The target is the plasmid stabilization system protein from Pirellulaceae, and the sequence shown may be a single domain of it.

Target sequence: MSRYLLSHSANANLDEIAGDASNAVAILEALHNTFQVLANHPGVGTLREDLLPGIRVFSPPRPANNYVIFFYPISGGIEVAAVIHGSRDWISMFTDGFRPKKS

Starting antibody, heavy and light variable domains: VH: QVQLQESGPGLVKPSETLSLTCTVSGGSILRMIYYWGWIRQPPGKGLEWIGSIDFIQKTNYNPSLKSRVTISVDTSKNQFSLKMNSMTAADTAVYYCARLKDPYMEIRPNGQNLYIDYWGQGTLVTVSS VL: QSALTQPPSVSGAPGQRVAISCTGSSANIGADNDVHWYQQLPRTAPKLLIYGNSERASGVPDRFSGSQSGTSASLVITGLQPEDEADYFCQSWDDSLNAHVFGTGTKVTVL

Predicted complex (target, then binder):
Amino acid sequence: MSRYLLSHSANANLDEIAGDASNAVAILEALHNTFQVLANHPGVGTLREDLLPGIRVFSPPRPANNYVIFFYPISGGIEVAAVIHGSRDWISMFTDGFRPKKS
Amino acid sequence: QVQLQESGPGLVKPSETLSLTCTVSGGSILRMIYYWGWIRQPPGKGLEWIGSIDFIQKTNYNPSLKSRVTISVDTSKNQFSLKMNSMTAADTAVYYCARLKDPYMEIRPNGQNLYIDYWGQGTLVTVSS
Amino acid sequence: QSALTQPPSVSGAPGQRVAISCTGSSANIGADNDVHWYQQLPRTAPKLLIYGNSERASGVPDRFSGSQSGTSASLVITGLQPEDEADYFCQSWDDSLNAHVFGTGTKVTVL
């Protein structure tokens, strides 16, 4: 039943992971499985209204644990807004007016 | 620019197994939004979808062919493959490899509503009596 | 019985309008499954023309347009050109067959 939609920004983030990460297959599979879990249980993520209206965040398990997932609940699942490496200063990105591109 | 190229034998004996490989260049096979598939066309006739495989090797096969078909992926070679058992004269066709995607970048459990954005050049496979 | 039926052929003179129907059912086009269209020039692989019912692929002239209504779809070529002489196929997902299905194909002849 669950489905997830990738925004253009999220797809670009995943393309970077596919090209840069030494264990990309395992990381992408972990992200995929996490998106499916979030699509079934969108309320599990932490609501971060301070970043963007309605946006939720979630930290995936190993081996994707160095990434942060940004998403919105939608009818029948979620829309993945961004997947950003935790080493980036993503908090200040949102305070500087970052807006993930929707699909 | 992504390019797909089929390789394999053009002649297969009846009852034997067809084995084809598609080499993907200009882009990585390891992408969540893409599915990699096989489609065939008997000479002078229409198109038939055989099946597809995604980046985590989940397959979806045409139920009419499912008992004879195996599609696999080799990410280290950026390739995917078709094996089709028990070939007969009715299986003589041009075989195309293809890249498929959803118009809306939506990931659904069964990979419905996909279109083919890139086709290989096709390879004729003849099943000789 | 094909799941998607097209006329075997249509023809027109250069500059004319031709339309190609793709007739489906409640199991495919009527189940809110999109229709996609491919052009196949002689002795070549098919090429994407229209996806998502009406979106033109990159490089496809705007004289090609697609539409969907009910259980049917249509591809329209305006300003018909000699290079449009080809076979055209529609495609959709069929919920009953659990398969991507292609139309029977239409040969467009430019007179």

Every statement here about structure or binding comes from computed models, not from measurement.

### Trial 1: heavy P109L

Heavy P109L, an edit in CDR-H3, is predicted to be severely damaging, so the parent sequence stays as it was. P109 sits at the rim of the interface, grazing target M1 and S2. The mutant yields no reliable placement for L109. So small a contact cannot explain so large a loss; perhaps the loop needs proline's stiffness.

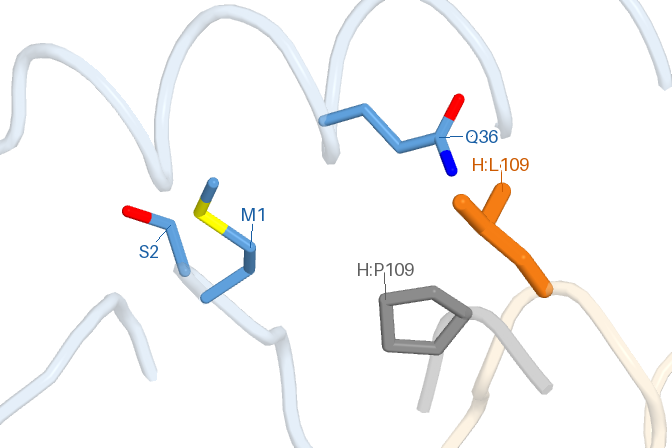
Close-up of heavy P109L with target M1, S2 and Q36; the old side chain is gray, the new one orange and the target's residues blue. Dashes in these pictures mark polar contacts in a single prediction; a bond that most other predictions lack is treated as absent in the text.

### Trial 2: heavy I107M

The predicted effect of heavy I107M is negative, and the edit is dropped. In the parent sequence, I107 lies in CDR-H3 against target Y4, and its backbone hydrogen-bonds to the backbone of that residue. The model does not place M107 with confidence. Both side chains are hydrophobic, so greasiness alone seems not to be enough; methionine's greater flexibility may make it a poorer partner for Y4.

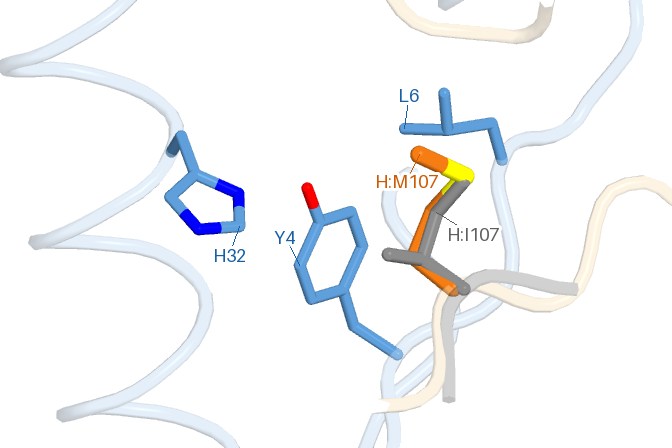
Close-up of heavy I107M with target Y4, L6 and H32.

### Trial 3: heavy F55K

Heavy F55K is predicted to be strongly harmful and is not kept. F55, in CDR-H2, rests its aromatic ring on target L28 and H32. With lysine there, the modelled interface is no longer dependable. The likely reason is that a charged, flexible chain cannot replace a hydrophobic ring beside L28.

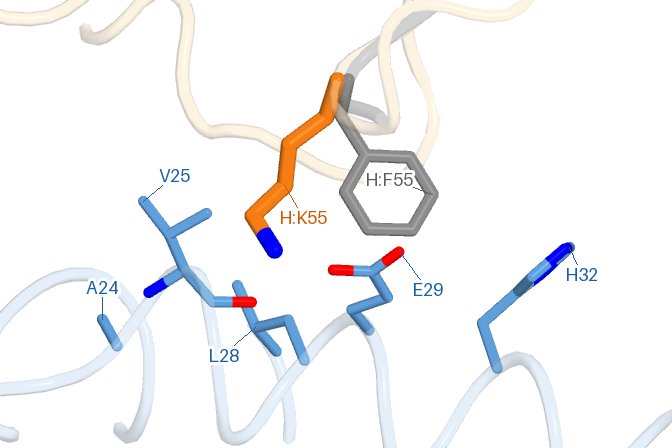
Heavy F55K laid onto the parent pose, with target A24, V25, L28, E29 and H32.

### Trial 4: heavy L30M/R31L

By the score, the mutant heavy L30M/R31L is far inferior to the parent sequence, which is retained. Both edits fall in CDR-H1. L30 covers target V25 and L28, while R31 forms a salt bridge with target D15. Neither new side chain is confidently positioned. Leucine has no charge to offer D15, which may account for much of the loss, but the two edits were not tested apart.

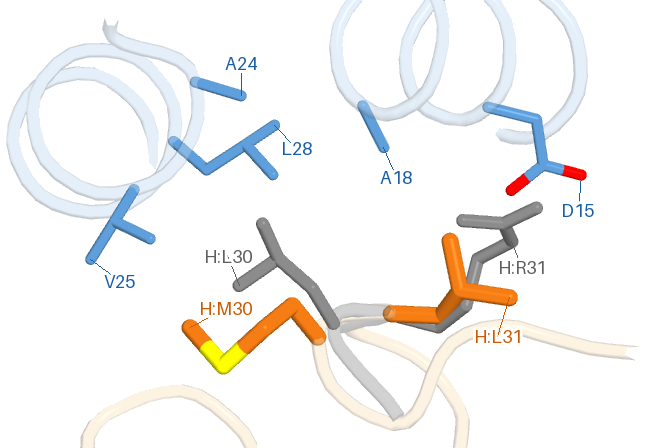
Heavy L30M/R31L laid onto the parent pose, with target D15, A18, A24, V25 and L28.

### Trial 5: heavy M105F

Predicted affinity decreases with heavy M105F, and the parent sequence stands. M105, in CDR-H3, nestles against target L6, H8 and N11, and its backbone pairs with that of L6. The contacts of F105 cannot be read reliably from the model. A bulky, rigid ring may simply adapt less well than methionine to this mixed group of neighbors.

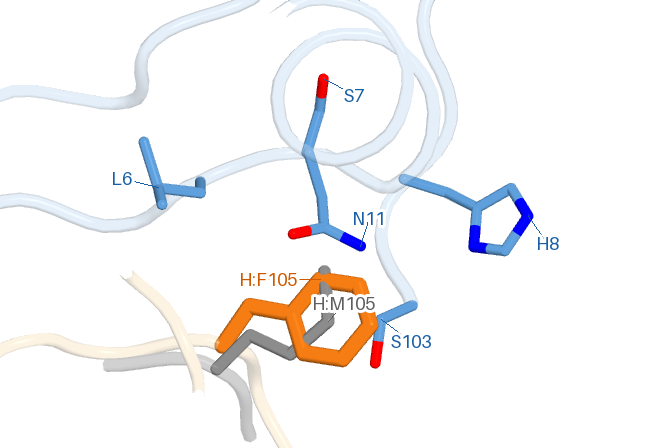
Close-up of heavy M105F with target L6, S7, H8, N11 and S103.

### Trial 6: heavy L30M/F55H

Heavy L30M/F55H is predicted to be greatly damaging, so neither edit is carried forward. The parent side chains meet on the same helix of the target: L30 on V25 and L28, F55 on L28 and H32. The model gives no trustworthy position for either replacement. Histidine is aromatic but more polar than phenylalanine, a plausible handicap next to L28. How much L30M contributes is unknown.

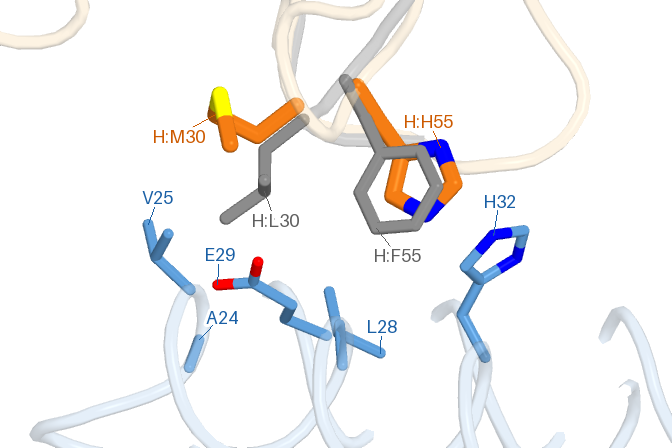
Heavy L30M/F55H laid onto the parent pose, with target A24, V25, L28, E29 and H32.

### Trial 7: heavy I107T

Heavy I107T is far inferior by the score, and I107 remains. This is the CDR-H3 position that covers target Y4 and pairs with it through the backbone. The mutant's contacts are too uncertain to list. Threonine is smaller in hydrophobic surface and carries a polar hydroxyl, so it probably gives Y4 less to pack against.

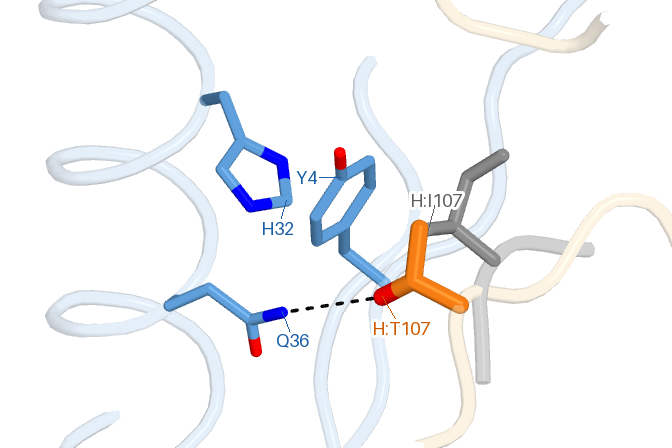
Close-up of heavy I107T with target Y4, H32 and Q36.

### Trial 8: heavy L30I/I107L

The double mutant heavy L30I/I107L is predicted to be badly harmful and is set aside. L30 lies over target V25 and L28 from CDR-H1; I107 contacts target Y4 from CDR-H3. Neither isoleucine at 30 nor leucine at 107 is placed with confidence. Both edits keep hydrophobicity and approximate size, so side-chain shape may matter, though the pair cannot show at which position.

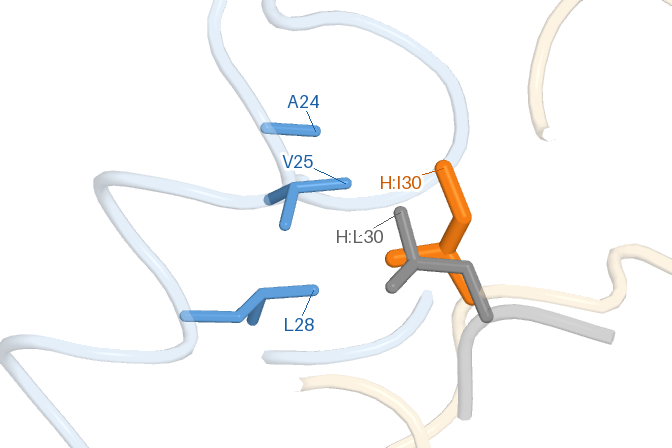
Close-up of the heavy L30I edit with target A24, V25 and L28.

### Trial 9: heavy Y115V

Heavy Y115V is predicted to be advantageous, and V115 joins the parent sequence. The position lies near the end of CDR-H3, and neither tyrosine nor valine makes a steady contact with the target. The interface therefore does not explain the gain. An indirect effect within the antibody is possible, but nothing in the contacts identifies one.

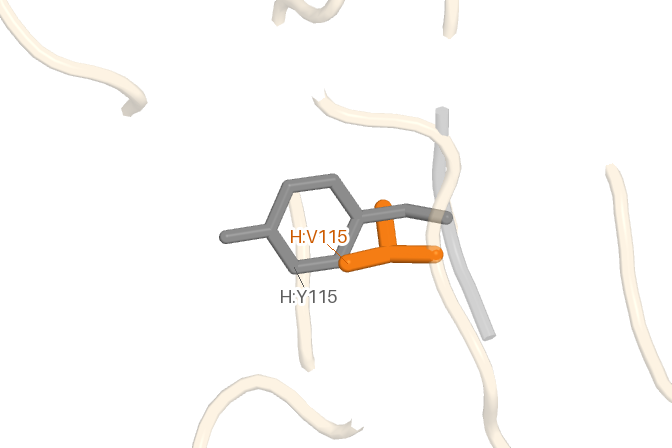
Close-up of heavy Y115V, with no target residue close enough to be drawn.

### Trial 10: heavy I107Y/light A57P

Predicted affinity increases with heavy I107Y/light A57P, and both edits enter the parent sequence. Y107 keeps the backbone hydrogen bond to target Y4 and the packing on it, and now also reaches target H32. Nearby, heavy I33 gains contact with target L6. A larger aromatic side chain can plausibly cover more of this surface. Light P57, in CDR-L2, touches nothing on the target, as A57 did before it, but its share of the gain is untested.

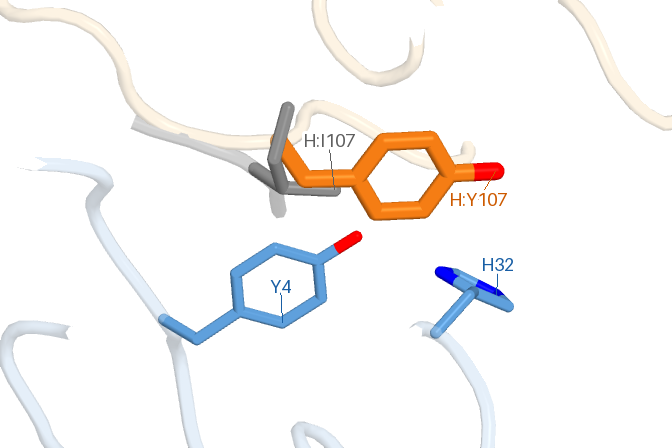
Close-up of the heavy I107Y edit with target Y4 and H32.

### Trial 11: heavy M32V

Heavy M32V is predicted to be tolerated, scoring about level with the parent sequence, which keeps M32. From CDR-H1, methionine reaches target Y4, L14, L28, H32 and F35. The shorter valine still meets Y4, L14 and L28 but loses H32 and F35. The hydrophobic contacts that remain may be enough to hold the prediction steady.

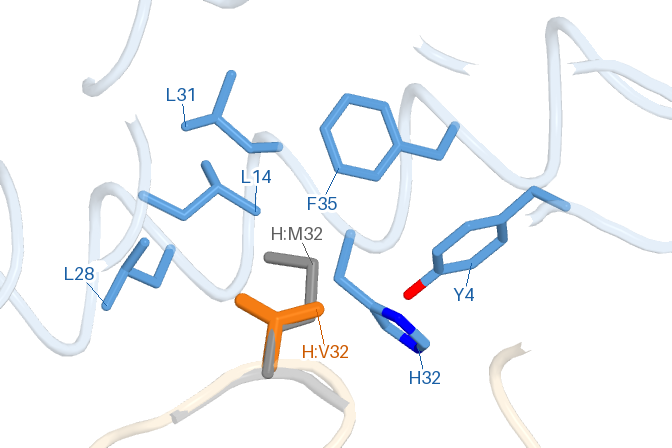
Close-up of heavy M32V with target Y4, L14, L28, L31, H32 and F35.

### Trial 12: heavy I33Y

The predicted effect of heavy I33Y is strongly negative, and I33 is retained. This CDR-H1 isoleucine packs against target L6. Y33 has no confident placement. Tyrosine is much larger and brings a polar hydroxyl, so there may be too little room for it beside L6.

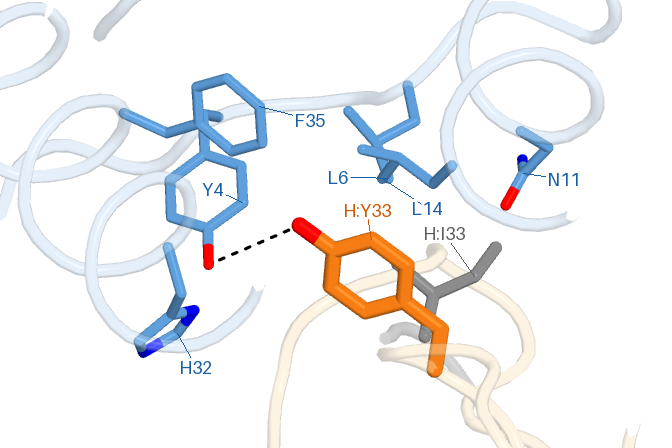
Close-up of heavy I33Y with target Y4, L6, N11, L14, H32 and F35.

### Trial 13: heavy I33L

Heavy I33L is inferior by the score, though its loss is smaller than that of I33Y, and the parent sequence is unchanged. L33 still packs on target L6 and adds target Y4, while neighboring heavy M32 gives up its own contact with Y4. The new contact thus comes at the expense of an old one. Leucine's different shape may disturb the local packing even though hydrophobicity is preserved.

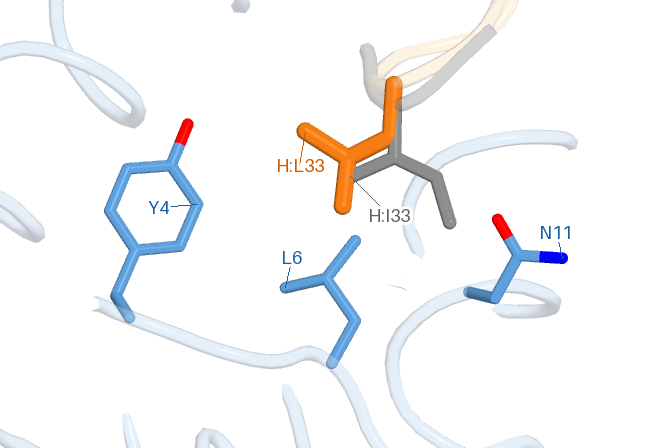
Close-up of heavy I33L with target Y4, L6 and N11.

### Trial 14: heavy S28T/I56N

Heavy S28T/I56N is predicted to be severely harmful, and both edits are discarded. S28, in CDR-H1, makes only marginal contact with target A18; I56, in CDR-H2, packs against target E29. Neither replacement is reliably located. Exchanging hydrophobic isoleucine for polar asparagine probably weakens the packing, but S28T was not examined alone.

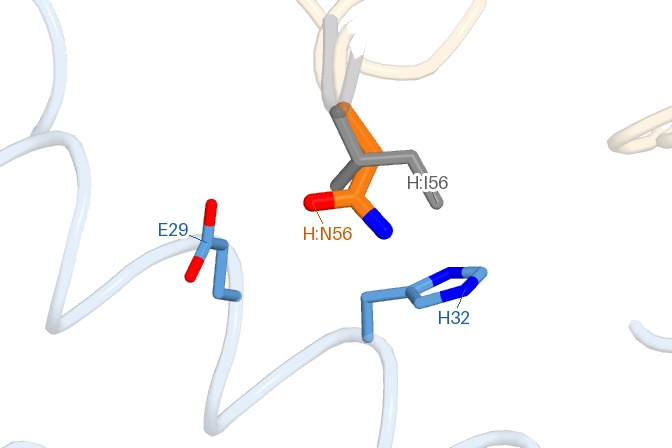
The heavy I56N edit laid onto the parent pose, with target E29 and H32.

### Trial 15: heavy Y34D

Heavy Y34D is predicted to be helpful, and D34 is carried forward. Y34, in CDR-H1, has only a faint contact with target N11, and D34 has no steady contact at all. The aspartate gains no visible partner on the target, so the contacts leave the improvement unexplained.

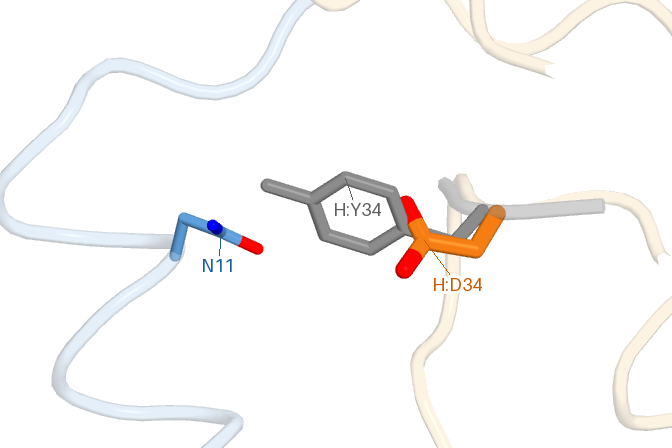
Close-up of heavy Y34D with target N11.

### Final sequence and what the target favors

The best-scoring sequence combines heavy Y34D, I107Y and Y115V with light A57P. It is predicted to be far superior to the starting antibody, with a confidently modelled interface; whether it binds in reality is unknown.

Final antibody, heavy and light variable domains: VH: QVQLQESGPGLVKPSETLSLTCTVSGGSILRMIDYWGWIRQPPGKGLEWIGSIDFIQKTNYNPSLKSRVTISVDTSKNQFSLKMNSMTAADTAVYYCARLKDPYMEYRPNGQNLVIDYWGQGTLVTVSS VL: QSALTQPPSVSGAPGQRVAISCTGSSANIGADNDVHWYQQLPRTAPKLLIYGNSERPSGVPDRFSGSQSGTSASLVITGLQPEDEADYFCQSWDDSLNAHVFGTGTKVTVL

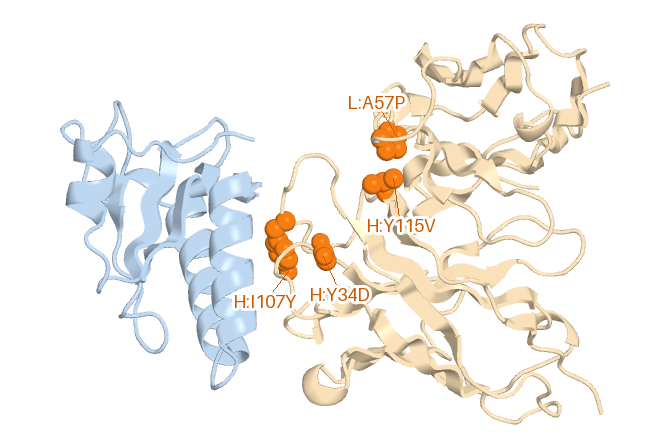
The whole final complex, with the target pale blue, the antibody pale orange and the side chains that differ from the start shown as orange spheres.

The predictions favor a heavy-chain interface on two neighboring surfaces of the target: the strand around Y4 and L6, and the helices lined by L14, V25, L28 and H32.

At heavy 107, they favor a large aromatic side chain over Y4 and H32. Methionine and threonine score worse there, as does leucine when paired with L30I; the tyrosine result was itself obtained alongside light A57P. Heavy 55 suits phenylalanine: lysine fails alone, and histidine fails together with L30M. Heavy 33 calls for isoleucine, since both leucine and tyrosine lose ground. Heavy 32 is more forgiving, accepting methionine or valine. At heavy 105, methionine is preferred to phenylalanine.

Heavy R31 is worth keeping for its charge pairing with target D15, and heavy L30 and I56 for their hydrophobic contacts, although edits at these three positions were tested only in pairs. Heavy E106, never varied, forms a salt bridge with target R3 in the model.

What to avoid is polar or charged replacement of the hydrophobic contact residues, and loss of heavy P109. Heavy 34 and 115 show that positions with little or no target contact can still shift the prediction, for reasons the contacts do not reveal.